Editing a minibinder against a DUF2007 domain-containing protein

The target, a DUF2007 domain-containing protein from Eubacteriales (possibly just one domain of it): MALKEKALRRLGEKLTAANIPFAAGGEWLRCQLGQFAVYHTFDIVVSSADAARADKVLTKLGMRQEQPAPDGVFRCHYHFDGADVTLLAADVALETSGSAVVLGTSIPLLTESAWDAVAQLLQ

The starting design, a 63-residue minibinder: MSMRELYRAKREANERQENLEDQLDQAGGDGRRRRRLQRELERVDAELDRLYDQLMAAAAAQQ

Structure prediction before any mutation:
Amino acid sequence: MALKEKALRRLGEKLTAANIPFAAGGEWLRCQLGQFAVYHTFDIVVSSADAARADKVLTKLGMRQEQPAPDGVFRCHYHFDGADVTLLAADVALETSGSAVVLGTSIPLLTESAWDAVAQLLQ
Amino acid sequence: MSMRELYRAKREANERQENLEDQLDQAGGDGRRRRRLQRELERVDAELDRLYDQLMAAAAAQQ
Repeated sequence: MALKEKALRRLGEKLTAANIPFAAGGEWLRCQLGQFAVYHTFDIVVSSADAARADKVLTKLGMRQEQPAPDGVFRCHYHFDGADVTLLAADVALETSGSAVVLGTSIPLLTESAWDAVAQLLQ
Repeated sequence: MSMRELYRAKREANERQENLEDQLDQAGGDGRRRRRLQRELERVDAELDRLYDQLMAAAAAQQ
């Protein structure tokens, strides 16, 4: 069992307990879809309205380092339990398709089109 | 408390939290041990809330 899976479970449990809608994107999403074999960071997307609440959850879990981001996007990096997590908050719809179960915890997965919309904002 | 002292206290609380979470995973069906660990986690969570507030206040004062 990889230490990164424990971090993802803790993250999912805490965001769910806080009633913060979220979904996975980025490289980890691509891995769940069978498109990538490797990921380096776990990307979590929330709406802009939930950015502050999600940031508090993640800041309490580990070391925080805010990242440069385009206008209209909040981007922050966190490290805990050996995992690198990126929080992305934007004014986008969190359309999901299925979930990944990580150590008994359900992690919603963004649709590819929803992730593409977020990724376009990061350009 | 200084920013350096606050970050040190937060790091120590995060380490304690991680240790308690690991112990909870190892407790299995031992209900008494699980309840004790959960109470300890609640105390650490409350401490992390206080440290978070202090860090945010200190960061705002530096701007």

The site is rich in positive charge. The target's helices present K6, R9, R10, E13 and K14 in one stretch and K56, T59, K60 and L61 in another, joined by G62 and D81 in loops and M63 on a strand. The binder meets this surface with two helices. Every statement about binding here comes from a prediction of the interface, so structures and outcomes alike are computed rather than measured. In each round, a script edits the working design, meaning the best one so far.

1. Q: The binder's Q17, on helix 1, hydrogen-bonds to the target's R10. Is Q17F likely to make the binder stickier? A: No, likely far less sticky, and the edit is dropped. The variant cannot be placed on the target with confidence. Phenylalanine cannot replace the amide's hydrogen bond, and its ring may fit poorly here.

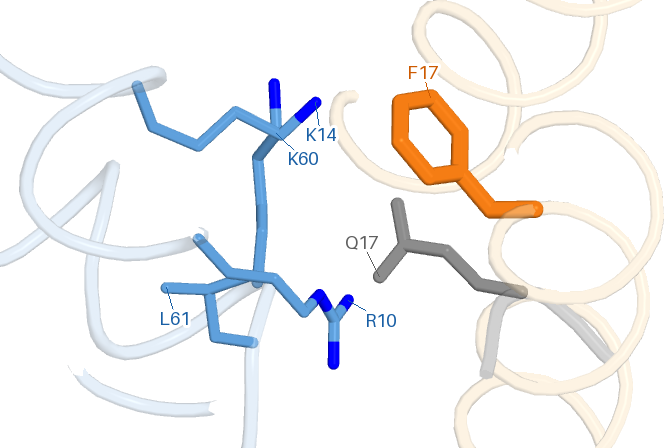
Q17F, with the old side chain in gray, the new one in orange, and target residues R10, K14, K60 and L61 in blue. The close-ups each come from a single predicted structure, whose polar contacts are dashed; a bond that most other predictions lack is treated as absent in the text.

2. Q: K10, on binder helix 1, rests against the target's K60 and hydrogen-bonds to its backbone at T59 and G62. What happens to affinity with K10A? A: Predicted affinity falls sharply, so K10 stays. No reliable bound arrangement emerges. Alanine is probably too short to cover this patch of the target.

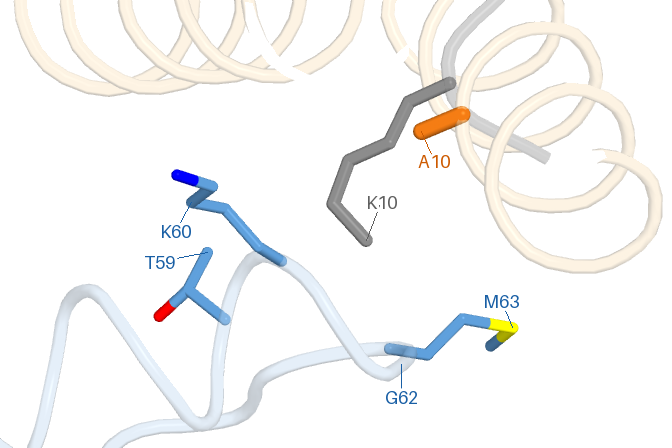
K10A beside target residues T59, K60, G62 and M63.

3. Q: The binder's D25, on helix 1, forms a salt bridge with target R9. On helix 2, L48 leans on target K60, and Y52 on target K56 and T59. Does D25E/L48T/Y52F improve binding, or is it a liability? A: It's predicted to be a large liability and is discarded. The modelled complex becomes uncertain. A longer acid, a smaller packing side chain or a missing hydroxyl could each matter, but their effects cannot be separated.

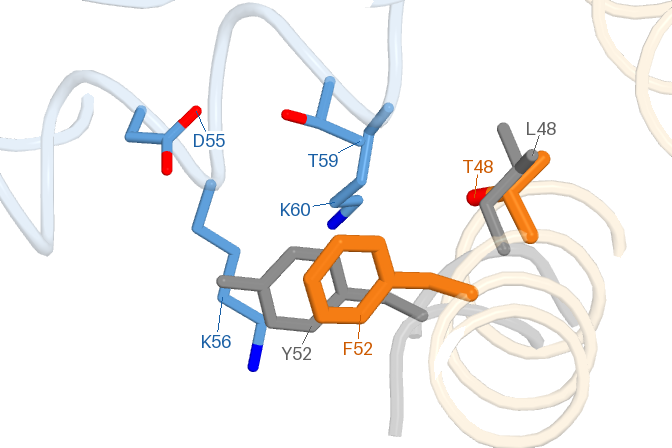
Y52F and L48T with target residues D55, K56, T59 and K60.

4. Q: Q23, on binder helix 1, has no lasting contact with the target. Is Q23E likely to make the binder stickier? A: No, likely about the same, and the working design stands. The glutamate finds no partner either, suggesting that extra negative charge does little away from the contacts.

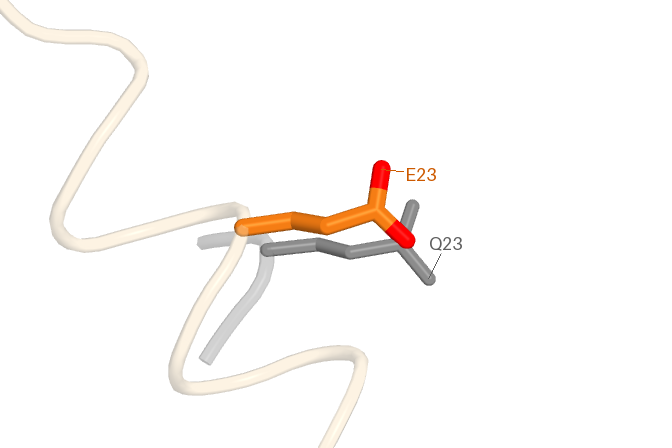
Q23E, with no target residue near enough to be drawn.

5. Q: D49, on binder helix 2, makes salt bridges with the target's K56 and K60. What happens to affinity when D49G is introduced? A: Affinity is predicted to fall, so D49 is retained. The binder's placement becomes doubtful. Glycine has no charge to offer the lysines, and its flexibility may also loosen the helix.

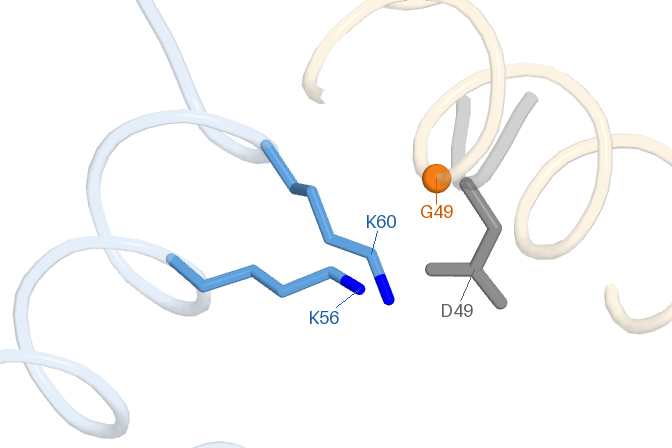
D49G beside target residues K56 and K60.

6. Q: The binder's D22, on helix 1, pairs its charge with the target's K6. Does D22N help binding or hurt it? A: Neither; it's predicted to be about neutral and is not adopted. Asparagine hydrogen-bonds to the same lysine, so an uncharged polar group seems sufficient.

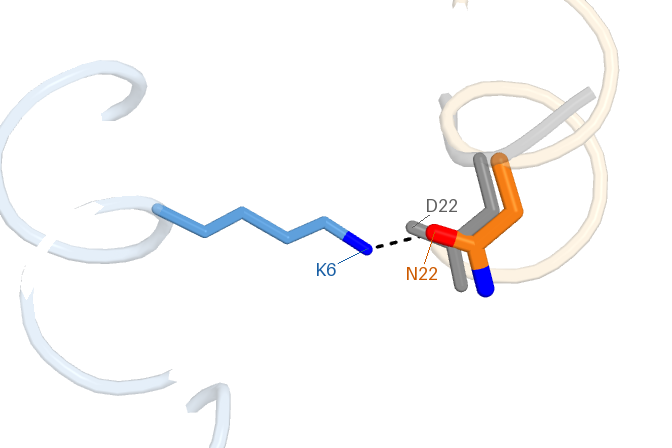
D22N next to the target's K6.

7. Q: N14, on binder helix 1, hydrogen-bonds to the target's backbone at K60. Is N14Q likely to give a stickier binder? A: Yes, likely stickier, and N14Q joins the working design. Glutamine bonds to the backbone of the same residue, so the contacts do not explain the gain. Its extra methylene may allow a more comfortable geometry.

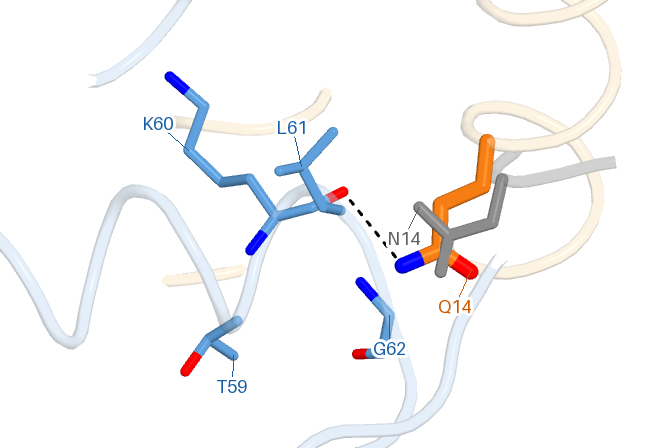
N14Q with target residues T59, K60, L61 and G62.

8. Q: E21, on binder helix 1, forms salt bridges with target R10 and K14. On helix 2, D49 pairs with target K56 and K60, while D53 grazes that K56. How does affinity respond to E21M/D49G/D53I? A: Computed affinity falls steeply, and none of the edits is kept. There is no trustworthy model of the complex. Stripping acids from opposite a basic surface is a plausible cause. D49G was unfavorable alone, but the share of the others is unknown.

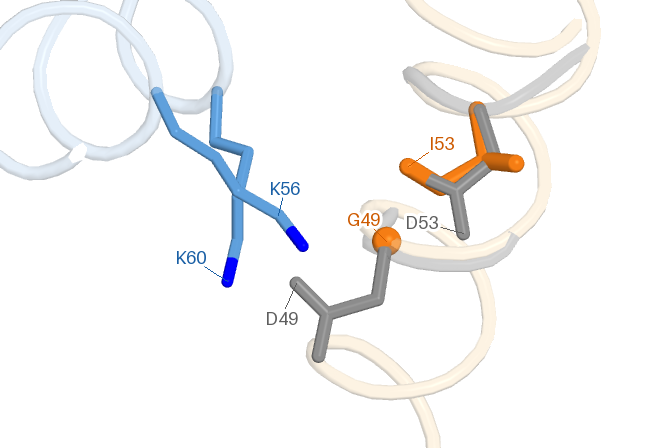
D53I and D49G, laid onto the earlier design's pose, with target residues K56 and K60.

9. Q: D45, on binder helix 2, has a salt bridge to the target's K60. Is D45E an improvement or a liability? A: It's a large predicted liability, so D45 remains. The prediction cannot settle on how the variant sits. With the charge unchanged, the longer side chain presumably suits the spacing less well.

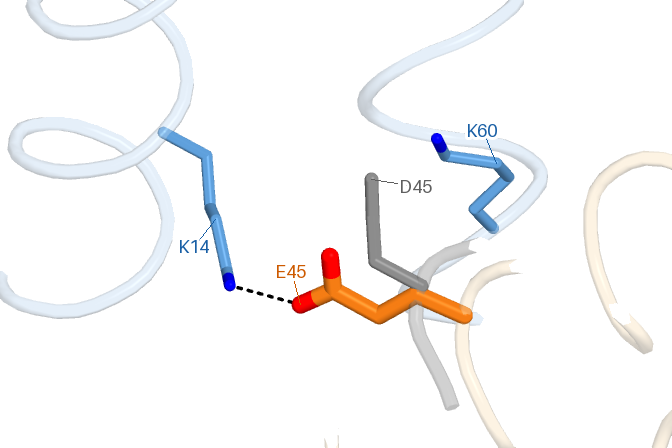
D45E with target residues K14 and K60.

10. Q: The binder's Q26, on helix 1, makes no consistent contact with the target. Would Q26E make the binder stickier? A: No, binding is likely about unchanged, and the edit is left behind. E26 does not engage the target either, which probably explains the indifference.

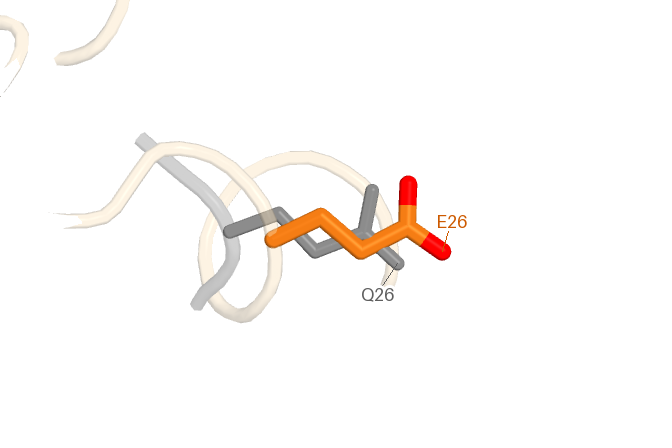
Q26E, with no target residue within drawing range.

11. Q: On binder helix 1, K10 lies against target T59 and hydrogen-bonds to the backbone there and at G62, while D22 pairs with target K6. E42, on helix 2, has no regular target partner. What happens to affinity with K10F/D22T/E42D? A: Predicted affinity rises, and all three edits enter the working design. F10 packs against target T59 and K60, and T22 hydrogen-bonds to target K6.

Other binder residues adjust. R11 now rests on target M63, and D25 gains a salt bridge to target K6, which E18 stops leaning on. Q17 leaves target R10 for the backbone of target K60, where Q14 loses its bond. The ring may provide packing that alanine could not, though no single edit can take the credit.

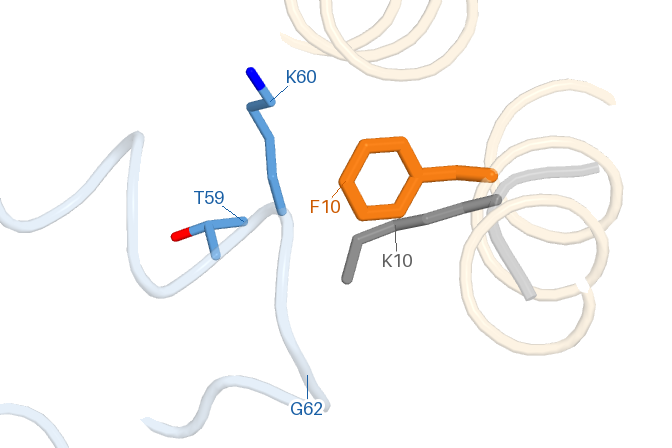
K10F beside target residues T59, K60 and G62.

12. Q: On binder helix 1, Q14 now hydrogen-bonds to the target's backbone at T59 and G62, and Q17 does so at K60. Y52, on helix 2, lies against target K56 and T59. Does Q14L/Q17N/Y52K improve binding or impair it? A: It's predicted to impair binding badly and is set aside. No dependable pose is found. Leucine's side chain cannot hydrogen-bond, asparagine has less reach, and lysine brings positive charge toward target K56; any of these could contribute.

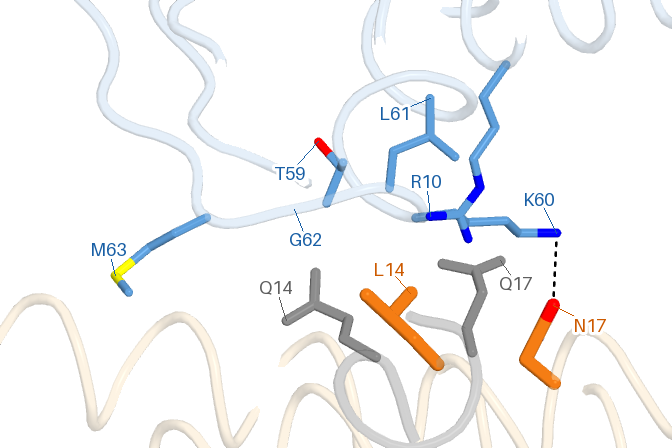
Q14L and Q17N with target residues R10 and T59 through M63.

13. Q: The binder's Q17, on helix 1, bonds to the backbone of target K60. Is Q17S likely to make the binder stickier? A: No, likely less sticky, so Q17 stays. Serine holds no lasting contact, although the binder's E21 gains a salt bridge to target K14. Taken with Q17F, this suggests the position needs both length and a polar tip.

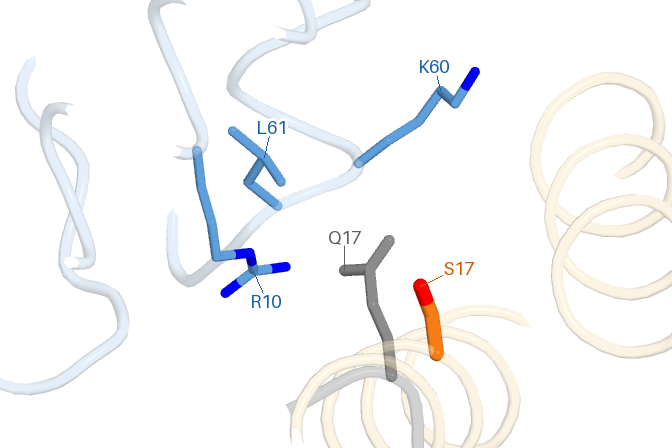
Q17S with target residues R10, K60 and L61.

14. Q: On binder helix 1, R11 rests on target M63, and Q14 bonds to the target's backbone at T59 and G62. D45, on helix 2, pairs with target K60. What does R11Q/Q14A/D45E do to affinity? A: Modelled affinity falls, and the working design is unchanged. The binder shifts, with Q11 bonding to the backbone of target T59, A14 touching target K60, and E45 keeping the salt bridge.

The binder's Y7 now meets target M63, Q17 trades its backbone bond for another hydrogen bond to target K60, E18 leaves target D81 to pair with R10, and D25 loses target K6. The shifted fit is apparently poorer. D45E is a suspect after round 9, but it is not isolated here.

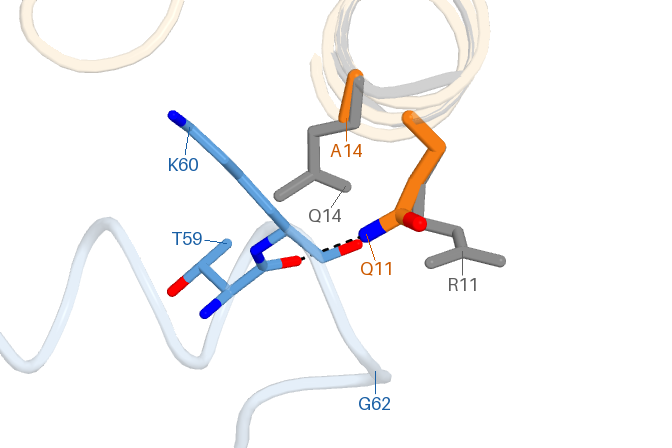
Q14A and R11Q, with the old binder laid onto the new pose, near target residues T59, K60 and G62.

15. Q: Y7, on binder helix 1, only brushes the target's M63. Does Y7F improve binding, or is it a liability? A: Neither; the prediction is roughly neutral, and Y7 stays. F7 has no persistent contact, so the hydroxyl and that light touch appear to matter little.

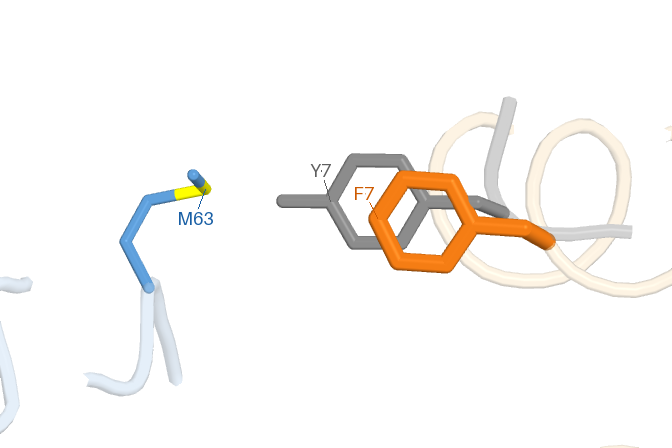
Y7F near the target's M63.

16. Q: E18, on binder helix 1, sits close to the target's D81, another negative charge. Is E18P likely to make the binder stickier? A: No, likely much the same, and it is not carried forward. P18 packs against target R10, but the binder's Q17 loses its bond to the target's K60 backbone, and D25 its bridge to target K6. Relief from repulsion may be offset by proline's tendency to distort a helix.

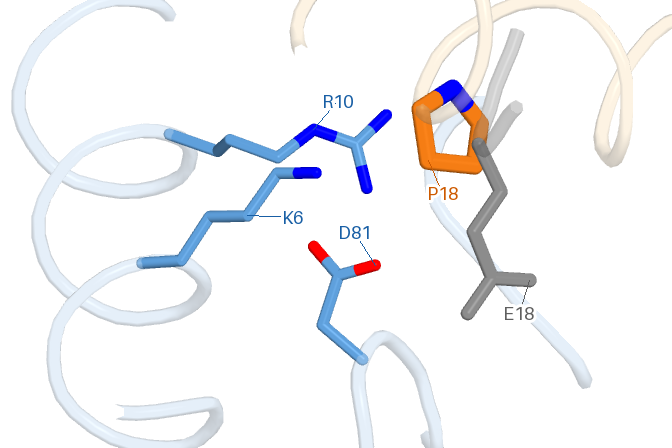
E18P with target residues K6, R10 and D81.

17. Q: E21, on binder helix 1, now just skims the target's R9 and R10. What happens to affinity when E21D is introduced? A: Predicted affinity rises, and the working design takes the edit. D21 nestles against target K6 and R10 and forms salt bridges with target K6 and R9, while the binder's D53 loses a bridge to target K56. The shorter acid seems to place its charge better within this basic cluster.

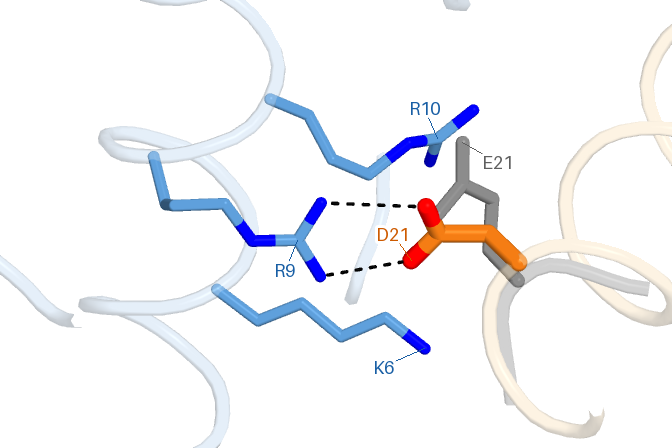
E21D with target residues K6, R9 and R10.

18. Q: The binder's E18, on helix 1, presses against the like-charged target D81. Does E18A improve binding, or is it a liability? A: It's predicted to improve binding and is kept. A18 makes only glancing contact with target R10 and D81. The binder's Q14 gains packing against target L61, and Q17 returns from the target's K60 backbone to its R10. Alanine probably removes the repulsion while supporting the helix better than proline, though proline was tested before E21D was in place.

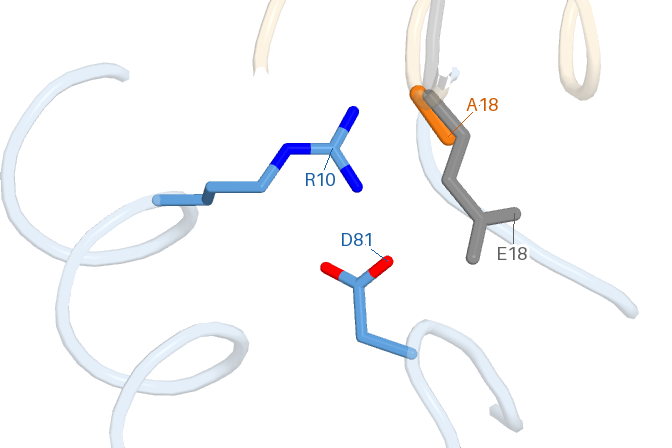
E18A with target residues R10 and D81.

The best design overall carries K10F/N14Q/E18A/E21D/D22T/E42D. It has a confidently modelled interface and is predicted to bind far better than the start.

Its sequence: MSMRELYRAFREAQERQANLDTQLDQAGGDGRRRRRLQRELDRVDAELDRLYDQLMAAAAAQQ

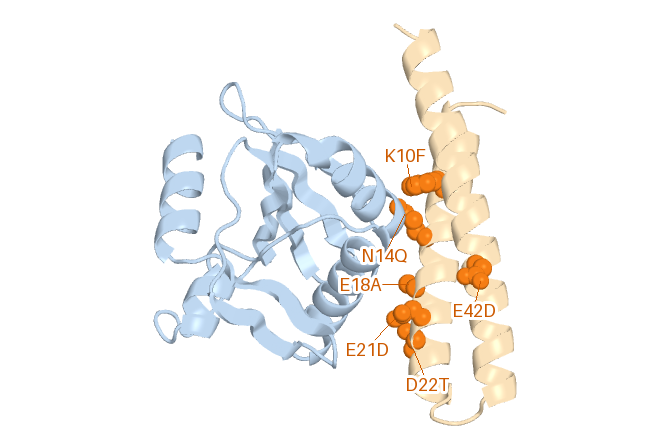
The whole final complex, with the target in pale blue, the binder in pale orange, and side chains that differ from the start as orange spheres.

For this target, the predictions favor well-placed acids facing its lysines and arginines. The binder's D21 pairs with target K6 and R9, D25 with target R9, D45 with target K60, and D49 with target K56 and K60. Length matters, since aspartate is preferred to glutamate at both 21 and 45. At binder position 22, a neutral hydrogen-bonding residue appears enough for target K6.

They also favor long polar side chains at binder positions 14 and 17, where glutamines reach the target's T59 and G62 backbone and its R10, respectively. Large side chains supply the packing: F10, L48 and Y52 around the target's K56, T59 and K60, and R11 on target M63. These packing residues were only introduced or replaced in combined edits, so their individual worth is less certain. At position 18, near target D81, small and uncharged alanine is favored.

The predictions argue against alanine at binder position 10, phenylalanine or serine at 17, glutamate at 18 or 45, and glycine at 49. Proline at 18 brings no expected gain, and neither do extra acids at 23 or 26, where they have no target partner.